Nanobody mutations at the surface of a Nostoc restriction endonuclease

A phenylalanine on one helix of a Nostoc restriction endonuclease, with a glutamate as its next neighbor, marked the site addressed here by a 123-residue nanobody. All structures and outcomes below came from prediction, and none was measured in an experiment.

Target sequence: MNNIEYASQVLLELRSRTQLAKLPVVIATLRRISPYVFEELVLTCCFEQGWQIQRNFRYTCDGGIDGRVLILGKLYVIQVKRYADYISPKHIKDFVCCIEGEGANGGFFVHTGITGQLSKQLIRRPDKIILVSGQKLVNFVLGKQLKIVGITIPVKTVNSYQ

Starting nanobody: QVQLVETGGGLVQAGGSLRLSCAASGSTSRIYSMGWFRQAPGKEREFVATILWSIGRTYYADSVKGRFTISRDNGKNMVYLQMHSLKPEDTAIYYCAAAKAAALYDPDGYSYWGQGTQVTVSS

Structure prediction before any mutation:
Amino acid sequence: MNNIEYASQVLLELRSRTQLAKLPVVIATLRRISPYVFEELVLTCCFEQGWQIQRNFRYTCDGGIDGRVLILGKLYVIQVKRYADYISPKHIKDFVCCIEGEGANGGFFVHTGITGQLSKQLIRRPDKIILVSGQKLVNFVLGKQLKIVGITIPVKTVNSYQ
Amino acid sequence: QVQLVETGGGLVQAGGSLRLSCAASGSTSRIYSMGWFRQAPGKEREFVATILWSIGRTYYADSVKGRFTISRDNGKNMVYLQMHSLKPEDTAIYYCAAAKAAALYDPDGYSYWGQGTQVTVSS
């Protein structure tokens, strides 16, 4: 079973029962799967939002980008951190460099840890860096629509080839 | 191993309605998404609608939105496509498809396909 299928099966399991959808259970599950499966799981959740996923890119920023998505034609980069630990201001500054280096409109910082208050304060433009952690990460994993400042994301239509 | 069998196709006049059914059998507990595609003569297979199995979220092609509804039986082995306000351009073979991973509009993301059922809409 490849990582994409395995990530989808993890999502099916987490969504199968209400007790498995609780924050501690979801976070523990995300911390137990491999980093590569977690990256694919995040990309699957992005796909469910209706976003166009880009795989198989070589990234120019210190290995800090785990995915790319197009939302309404605009590029966003994704960084995924499968840590129990505190997210530092350096993590945020490094991610800003990745966003700028890729010419992206913004980025998703997805993590299973705790975002420190100083790290939150470094995020001056919430529409550029979108934190996905805690209950927001759980809701995202459960397939709920992610509300993003400055972006309305339609749950609908894919055109035919014509 | 998943087998899909479509039923409910037929001839209908423009403005009419049809309901397509897809029966899934085999190893269905791992299905992540199911959908409907269609293929008219001389054209490529095109996306019609899909439903994500675990969350029930539905997605539609622009050409059918507001007229077609995809749904799933609570028993988890049946998927339906309710079609209203049918037009001659809806004439096609309709295929049920299933995937073990998230797949929406891309037919290459679906691993299991039914044999198809013909829908013909006369003017």

Residues are numbered sequentially along each chain, without an antibody numbering scheme. All mutations were in the binder, and each variant was built from the parent sequence, meaning the best design up to that point.

In this binder, L52R and S54D in CDR2, together with Y105I in CDR3, were predicted to reduce binding sharply. In the parent sequence, L52 lay against target E48, S54 hydrogen-bonded to target R15, and Y105 rested on target V158. The new charges looked complementary to the target's E48 and R15, yet the variant could not be placed reliably, and the loss could not be assigned to one mutation.

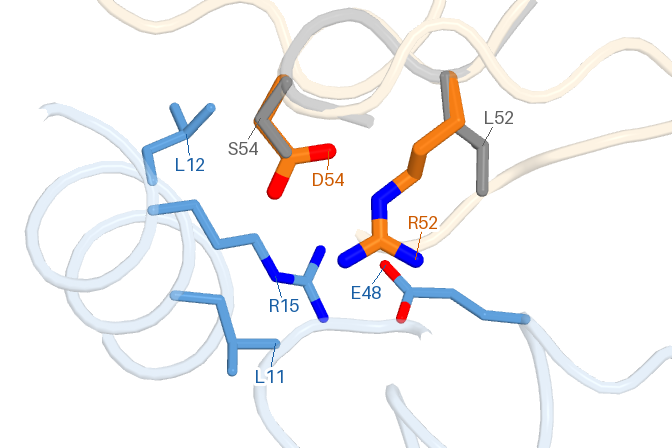
L52R and S54D laid onto the parent pose near target R15 and E48, with old side chains gray, new ones orange and target residues blue. Only one of the repeated predictions is pictured each time, with dashes for its possible hydrogen bonds; a bond that most other predictions lack is treated as absent in the text.

Introduced into CDR2, R57L was a large setback for predicted binding. The arginine had hydrogen-bonded to the backbone of target G143 and leaned on target V155. Leucine's side chain cannot form that bond, which may be why no dependable binding geometry emerged.

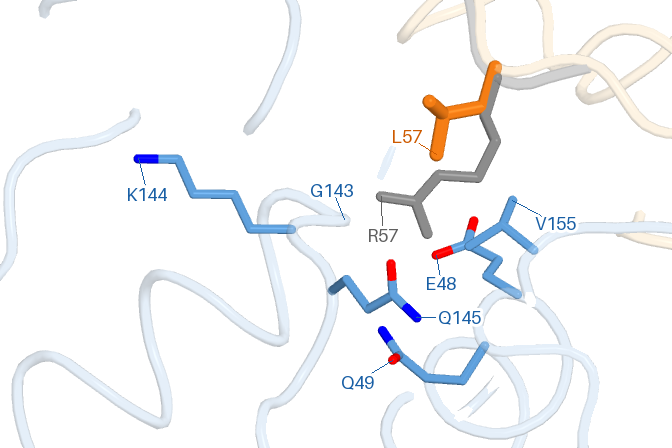
R57L laid onto the parent pose near target E48, G143 and V155.

Our calculations indicated that T58V in CDR2 was roughly neutral toward complex formation. The threonine had no consistent target contact, and the valine only grazed target V158, S160 and Q162 in a shifted pose. The parent sequence was kept.

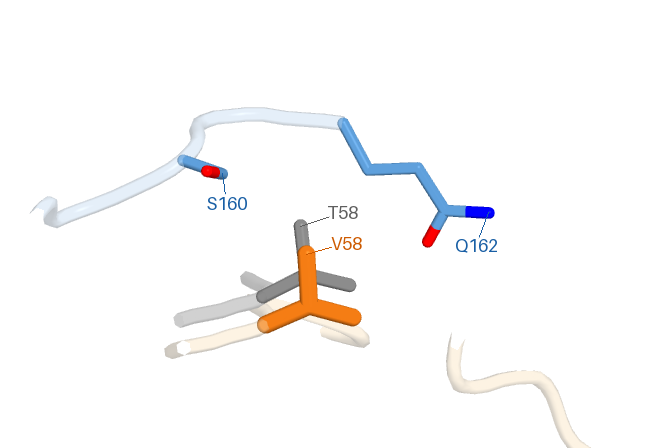
T58V beside target S160 and Q162.

For the binder carrying Y32T in CDR1, modelled association was strongly disfavored relative to the parent sequence. The tyrosine had nestled among target S8, L11, L12 and T44 while hydrogen-bonding to target R15 and E48. Threonine was probably too short to bridge these helical residues, and the variant found no convincing placement.

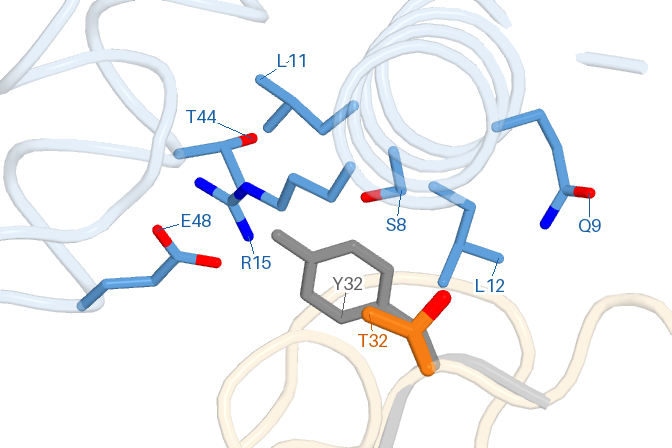
Y32T laid onto the parent pose among target S8, L12, R15, T44 and E48.

Compared with the parent sequence, the binder carrying Y32Q, R57K and L104F showed a large loss of predicted affinity. These mutations, one per CDR, replaced the bridging tyrosine, the arginine bonded to target G143 and a leucine resting on target F47. The complex was too uncertain to interpret, although losing the tyrosine ring plausibly contributed.

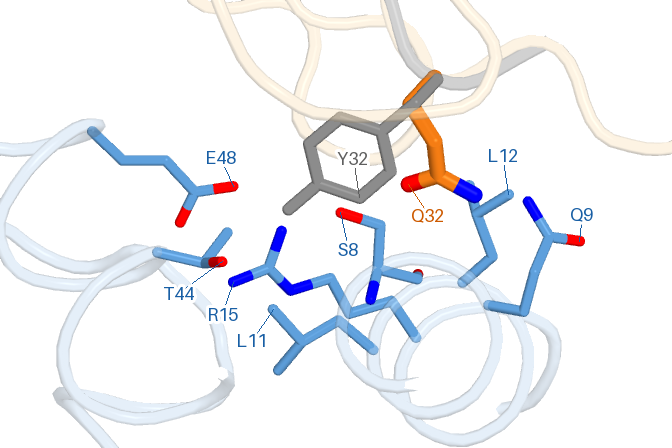
Y32Q laid onto the parent pose near target S8, R15 and E48.

The combination of S29Q, Y32R and I55K was predicted to weaken binding greatly. Binder S29 in CDR1 had only brushed target L12, while I55 in CDR2 lay against target R15. Two new positive charges near that arginine could have been repelled, but without a trustworthy structure this could not be separated from the loss of binder Y32.

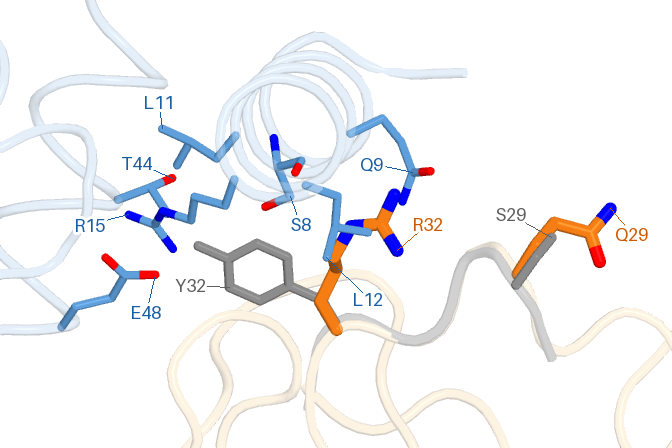
Y32R and S29Q laid onto the parent pose near target L12, R15 and E48.

Introduced alone, S54D was a setback for predicted binding. The serine hydroxyl had hydrogen-bonded to target R15. Aspartate can in principle form a salt bridge with arginine, but this variant had no well-defined pose, so a nearby opposite charge was apparently not enough.

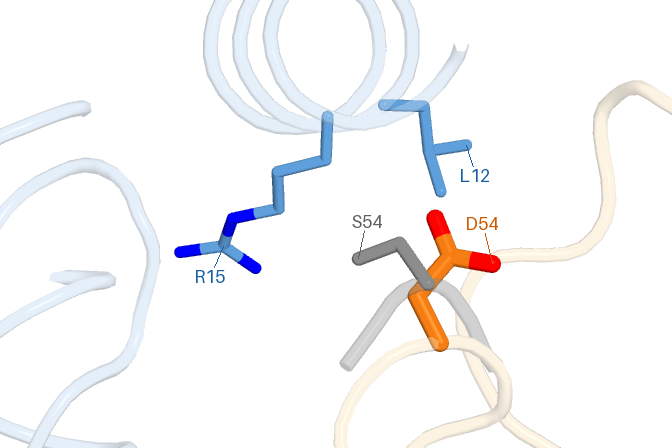
S54D beside target L12 and R15.

Our calculations indicated that I55S favored complex formation. The isoleucine's contact with target R15 disappeared, and the serine found no regular partner. Elsewhere, binder S54 gained packing with target L12 and binder Y105 with target F47, while hydrogen bonds to target S8 and Q9 and a contact with target T44 were lost. This exchange did not clearly explain the gain. I55S entered the parent sequence.

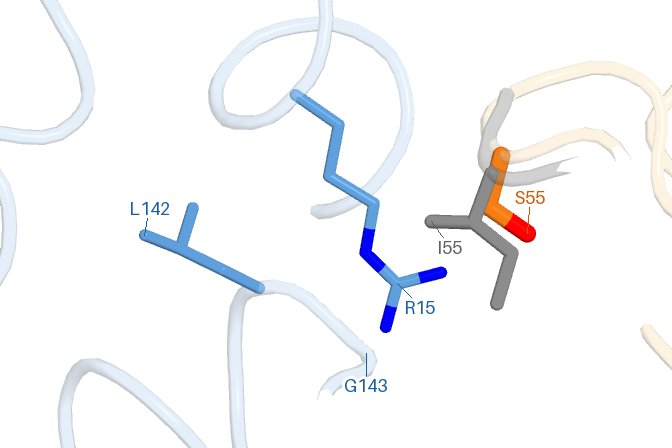
I55S near target R15, L142 and G143.

With L52V, modelled association was disfavored relative to the new parent sequence. Both leucine and the shorter valine lay against target E48, and the variant even added contacts from binder Y32 to target T44 and from binder A101 to target I4. The contacts did not account for the decline.

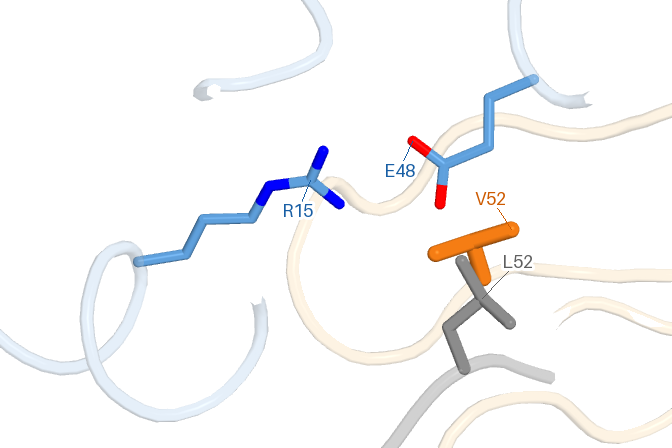
L52V beside target R15 and E48.

Compared with the parent sequence, the binder carrying L104Y in CDR3 lost predicted affinity. Tyrosine still met target F47, as leucine had, but the nanobody shifted. Binder Y59 gained a hydrogen bond to that residue's backbone, while binder Y105 lost its packing there and binder S54 left target L12. The larger ring may have crowded this part of the interface.

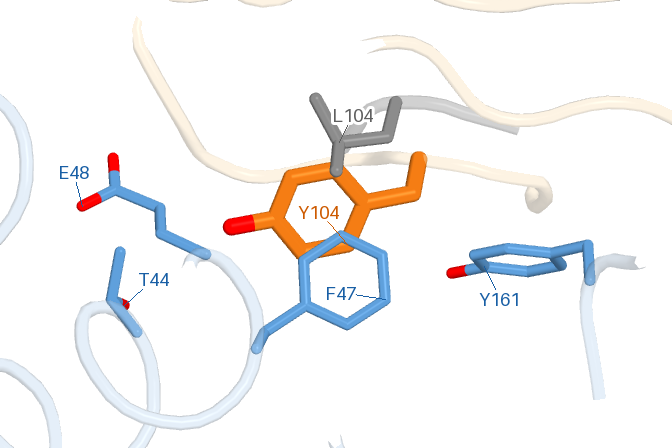
L104Y near target T44, F47, E48 and Y161.

In this binder, L52V, S55I and A102M together were predicted to boost binding. In CDR3, alanine 102 had only skimmed the target, whereas methionine reached target T44 and F47 and its backbone hydrogen-bonded to target S8. The restored I55 lay against target R15, E48 and G143, V52 made only glancing contacts, and binder Y32 lost its bond to target R15. Methionine's flexible, nonpolar chain suits an aromatic neighbor and was a plausible contributor, but it was never tested alone. All three mutations were carried forward.

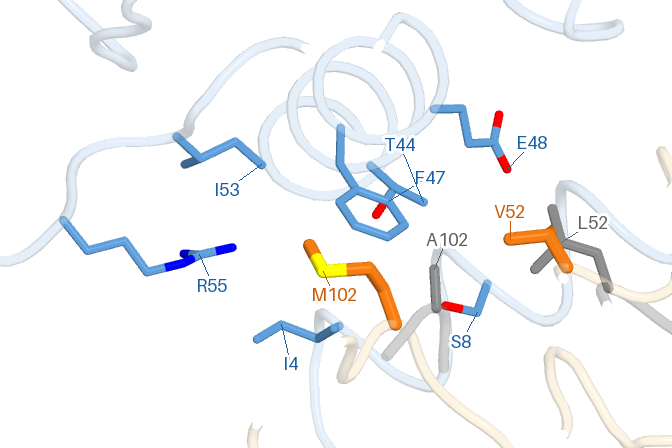
A102M and L52V near target S8, T44, F47 and E48.

Introduced together, S29M, V52I and I55V were a step back for predicted binding. Methionine 29 merely brushed target L12, as serine had. Isoleucine 52 made fuller contact with target E48, but valine 55 kept only target R15 of its predecessor's three partners. That shorter reach may have mattered, though it was not isolated.

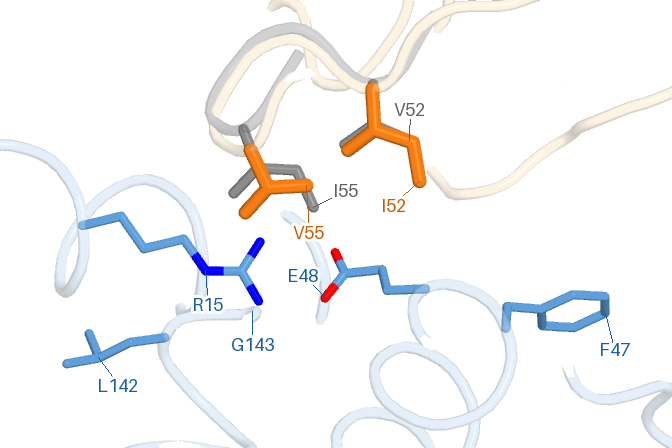
I55V and V52I near target R15, E48 and G143.

Our calculations indicated that S54K disfavored complex formation. Lysine stretched along target L12, R15 and S16 but lacked the serine's hydrogen bond to the arginine, which bonded to binder Y32 again. Placing a positive charge beside target R15 may have outweighed the added packing.

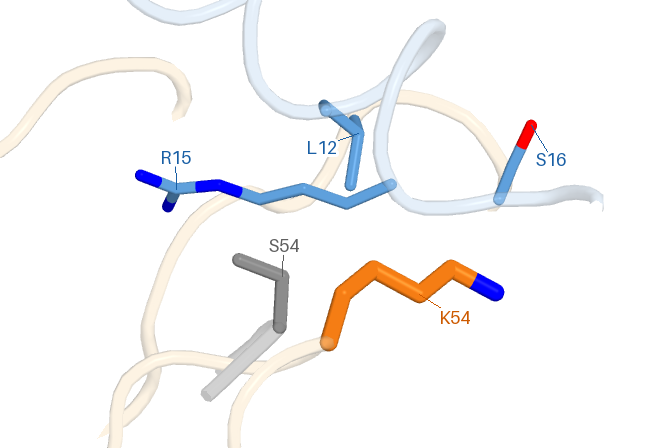
S54K beside target L12, R15 and S16.

For the binder carrying L104N, modelled association was favored over the parent sequence. Leucine had pressed against target F47, whereas asparagine only grazed target F47, I53 and Y161. Binder Y105 now settled on target F47 and binder M102 on target I4, although backbone hydrogen bonds from CDR3 to target S8 and Q9 were lost. A smaller, polar residue may have left its neighbors room to pack. L104N joined the parent sequence.

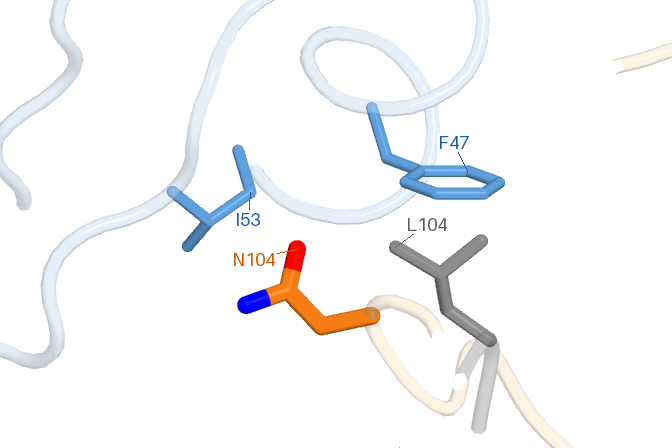
L104N beside target F47 and I53.

Relative to that parent sequence, the binder carrying V52Y showed a large drop in predicted affinity. Valine had sat lightly by target F47 and E48. Tyrosine packed against the phenylalanine, but the pose moved, and CDR2 lost S54's packing with target R15, I55's with target G143, and Y59's hydrogen bond to the target E48 backbone. The ring was probably too bulky for this position.

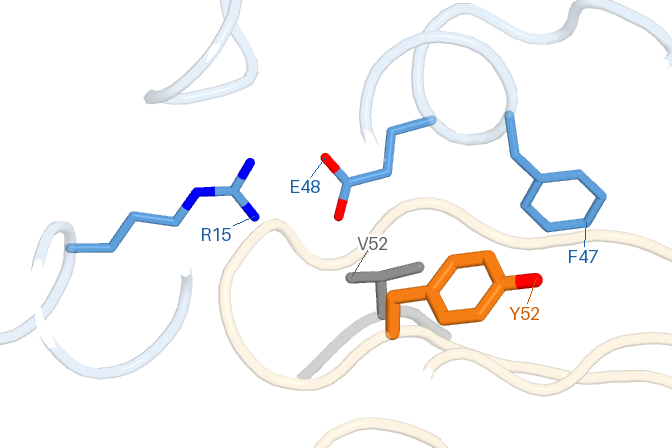
V52Y near target R15, F47 and E48.

In this binder, T58S was predicted to leave binding about unchanged. Threonine by now made faint contact with target T157, V158 and N159, and serine had no persistent contact. Binder I55 also slipped off target G143. As with the earlier valine, position 58 appeared peripheral, and threonine stayed.

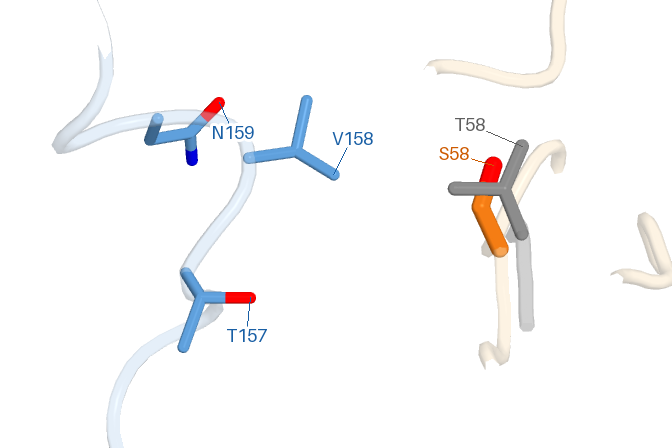
T58S near target T157, V158 and N159.

Introduced into the parent sequence, S54N was a setback for predicted binding. Asparagine kept the hydrogen bond to target R15 and added contact with target L12. However, binder R57 and Y59 lost their bonds to the backbones of target G143 and E48, even as CDR3 regained bonds to target S8 and Q9. Accommodating a larger residue may have displaced the rest of CDR2.

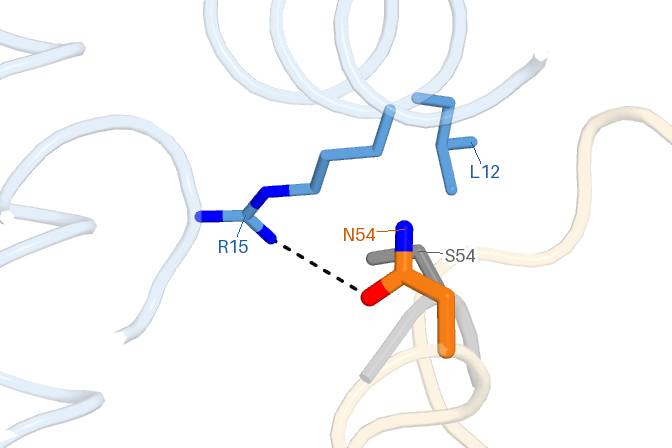
S54N beside target L12 and R15.

Our calculations indicated that R57Y was about neutral toward complex formation. Arginine had hydrogen-bonded to the backbones of target E48 and G143. Tyrosine kept the latter bond and lay against target G143 and K156. Set beside the earlier leucine result, this suggested that reach and hydrogen bonding mattered more than charge. The arginine was retained.

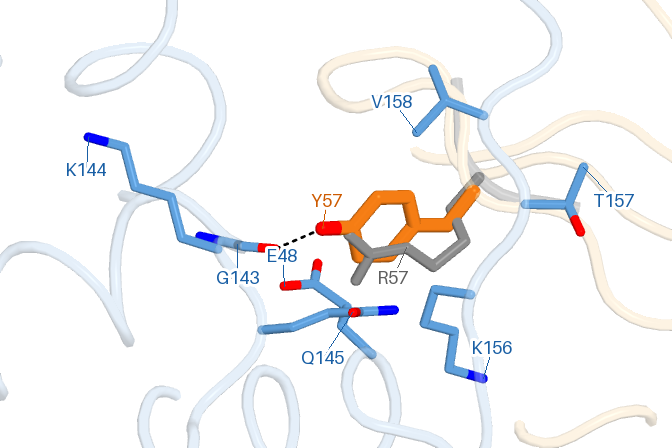
R57Y near target E48, G143 and K156.

The best design overall carried L52V, A102M and L104N, with position 55 back at its original isoleucine. It was predicted to bind far better than the starting nanobody, through a confidently modelled interface.

Final nanobody: QVQLVETGGGLVQAGGSLRLSCAASGSTSRIYSMGWFRQAPGKEREFVATIVWSIGRTYYADSVKGRFTISRDNGKNMVYLQMHSLKPEDTAIYYCAAAKAMANYDPDGYSYWGQGTQVTVSS

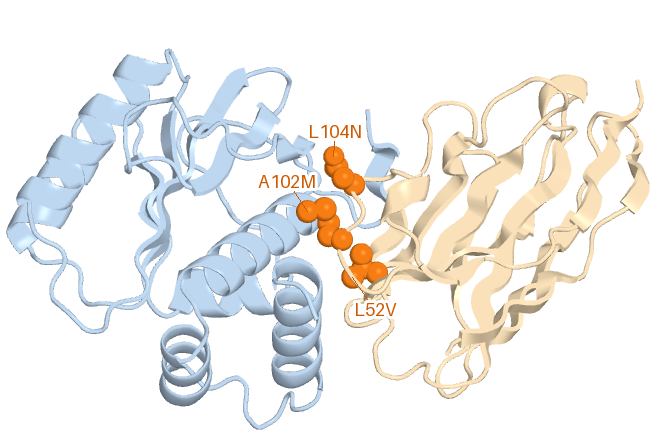
The final complex, with the target pale blue, the binder pale orange and the side chains changed by L52V, A102M and L104N as orange spheres.

The predictions favored a binder that covered the target's helices with nonpolar groups and surrounded them with hydrogen bonds. Tyrosine at binder position 32 spanned target S8, T44 and E48, and every variant lacking it fared far worse. Binder M102, Y105 and Y59 gathered around target F47, with a small polar residue preferred at binder position 104. In CDR2, the preferences were a compact serine at 54 facing target R15, a long hydrogen-bond donor at 57 reaching the target G143 backbone, and an aliphatic residue at 52. Position 55 had no settled preference, and 58 tolerated small substitutions. At the edges of the final model, binder K100 formed a salt bridge with target E5, and framework residues Y60, D62 and K65 engaged target V158 to S160, though these binder positions were never varied.

The predictions argued against aromatic bulk at binder positions 52 and 104, leucine at 57, and larger or charged replacements for serine 54, even when the charge appeared to complement the target.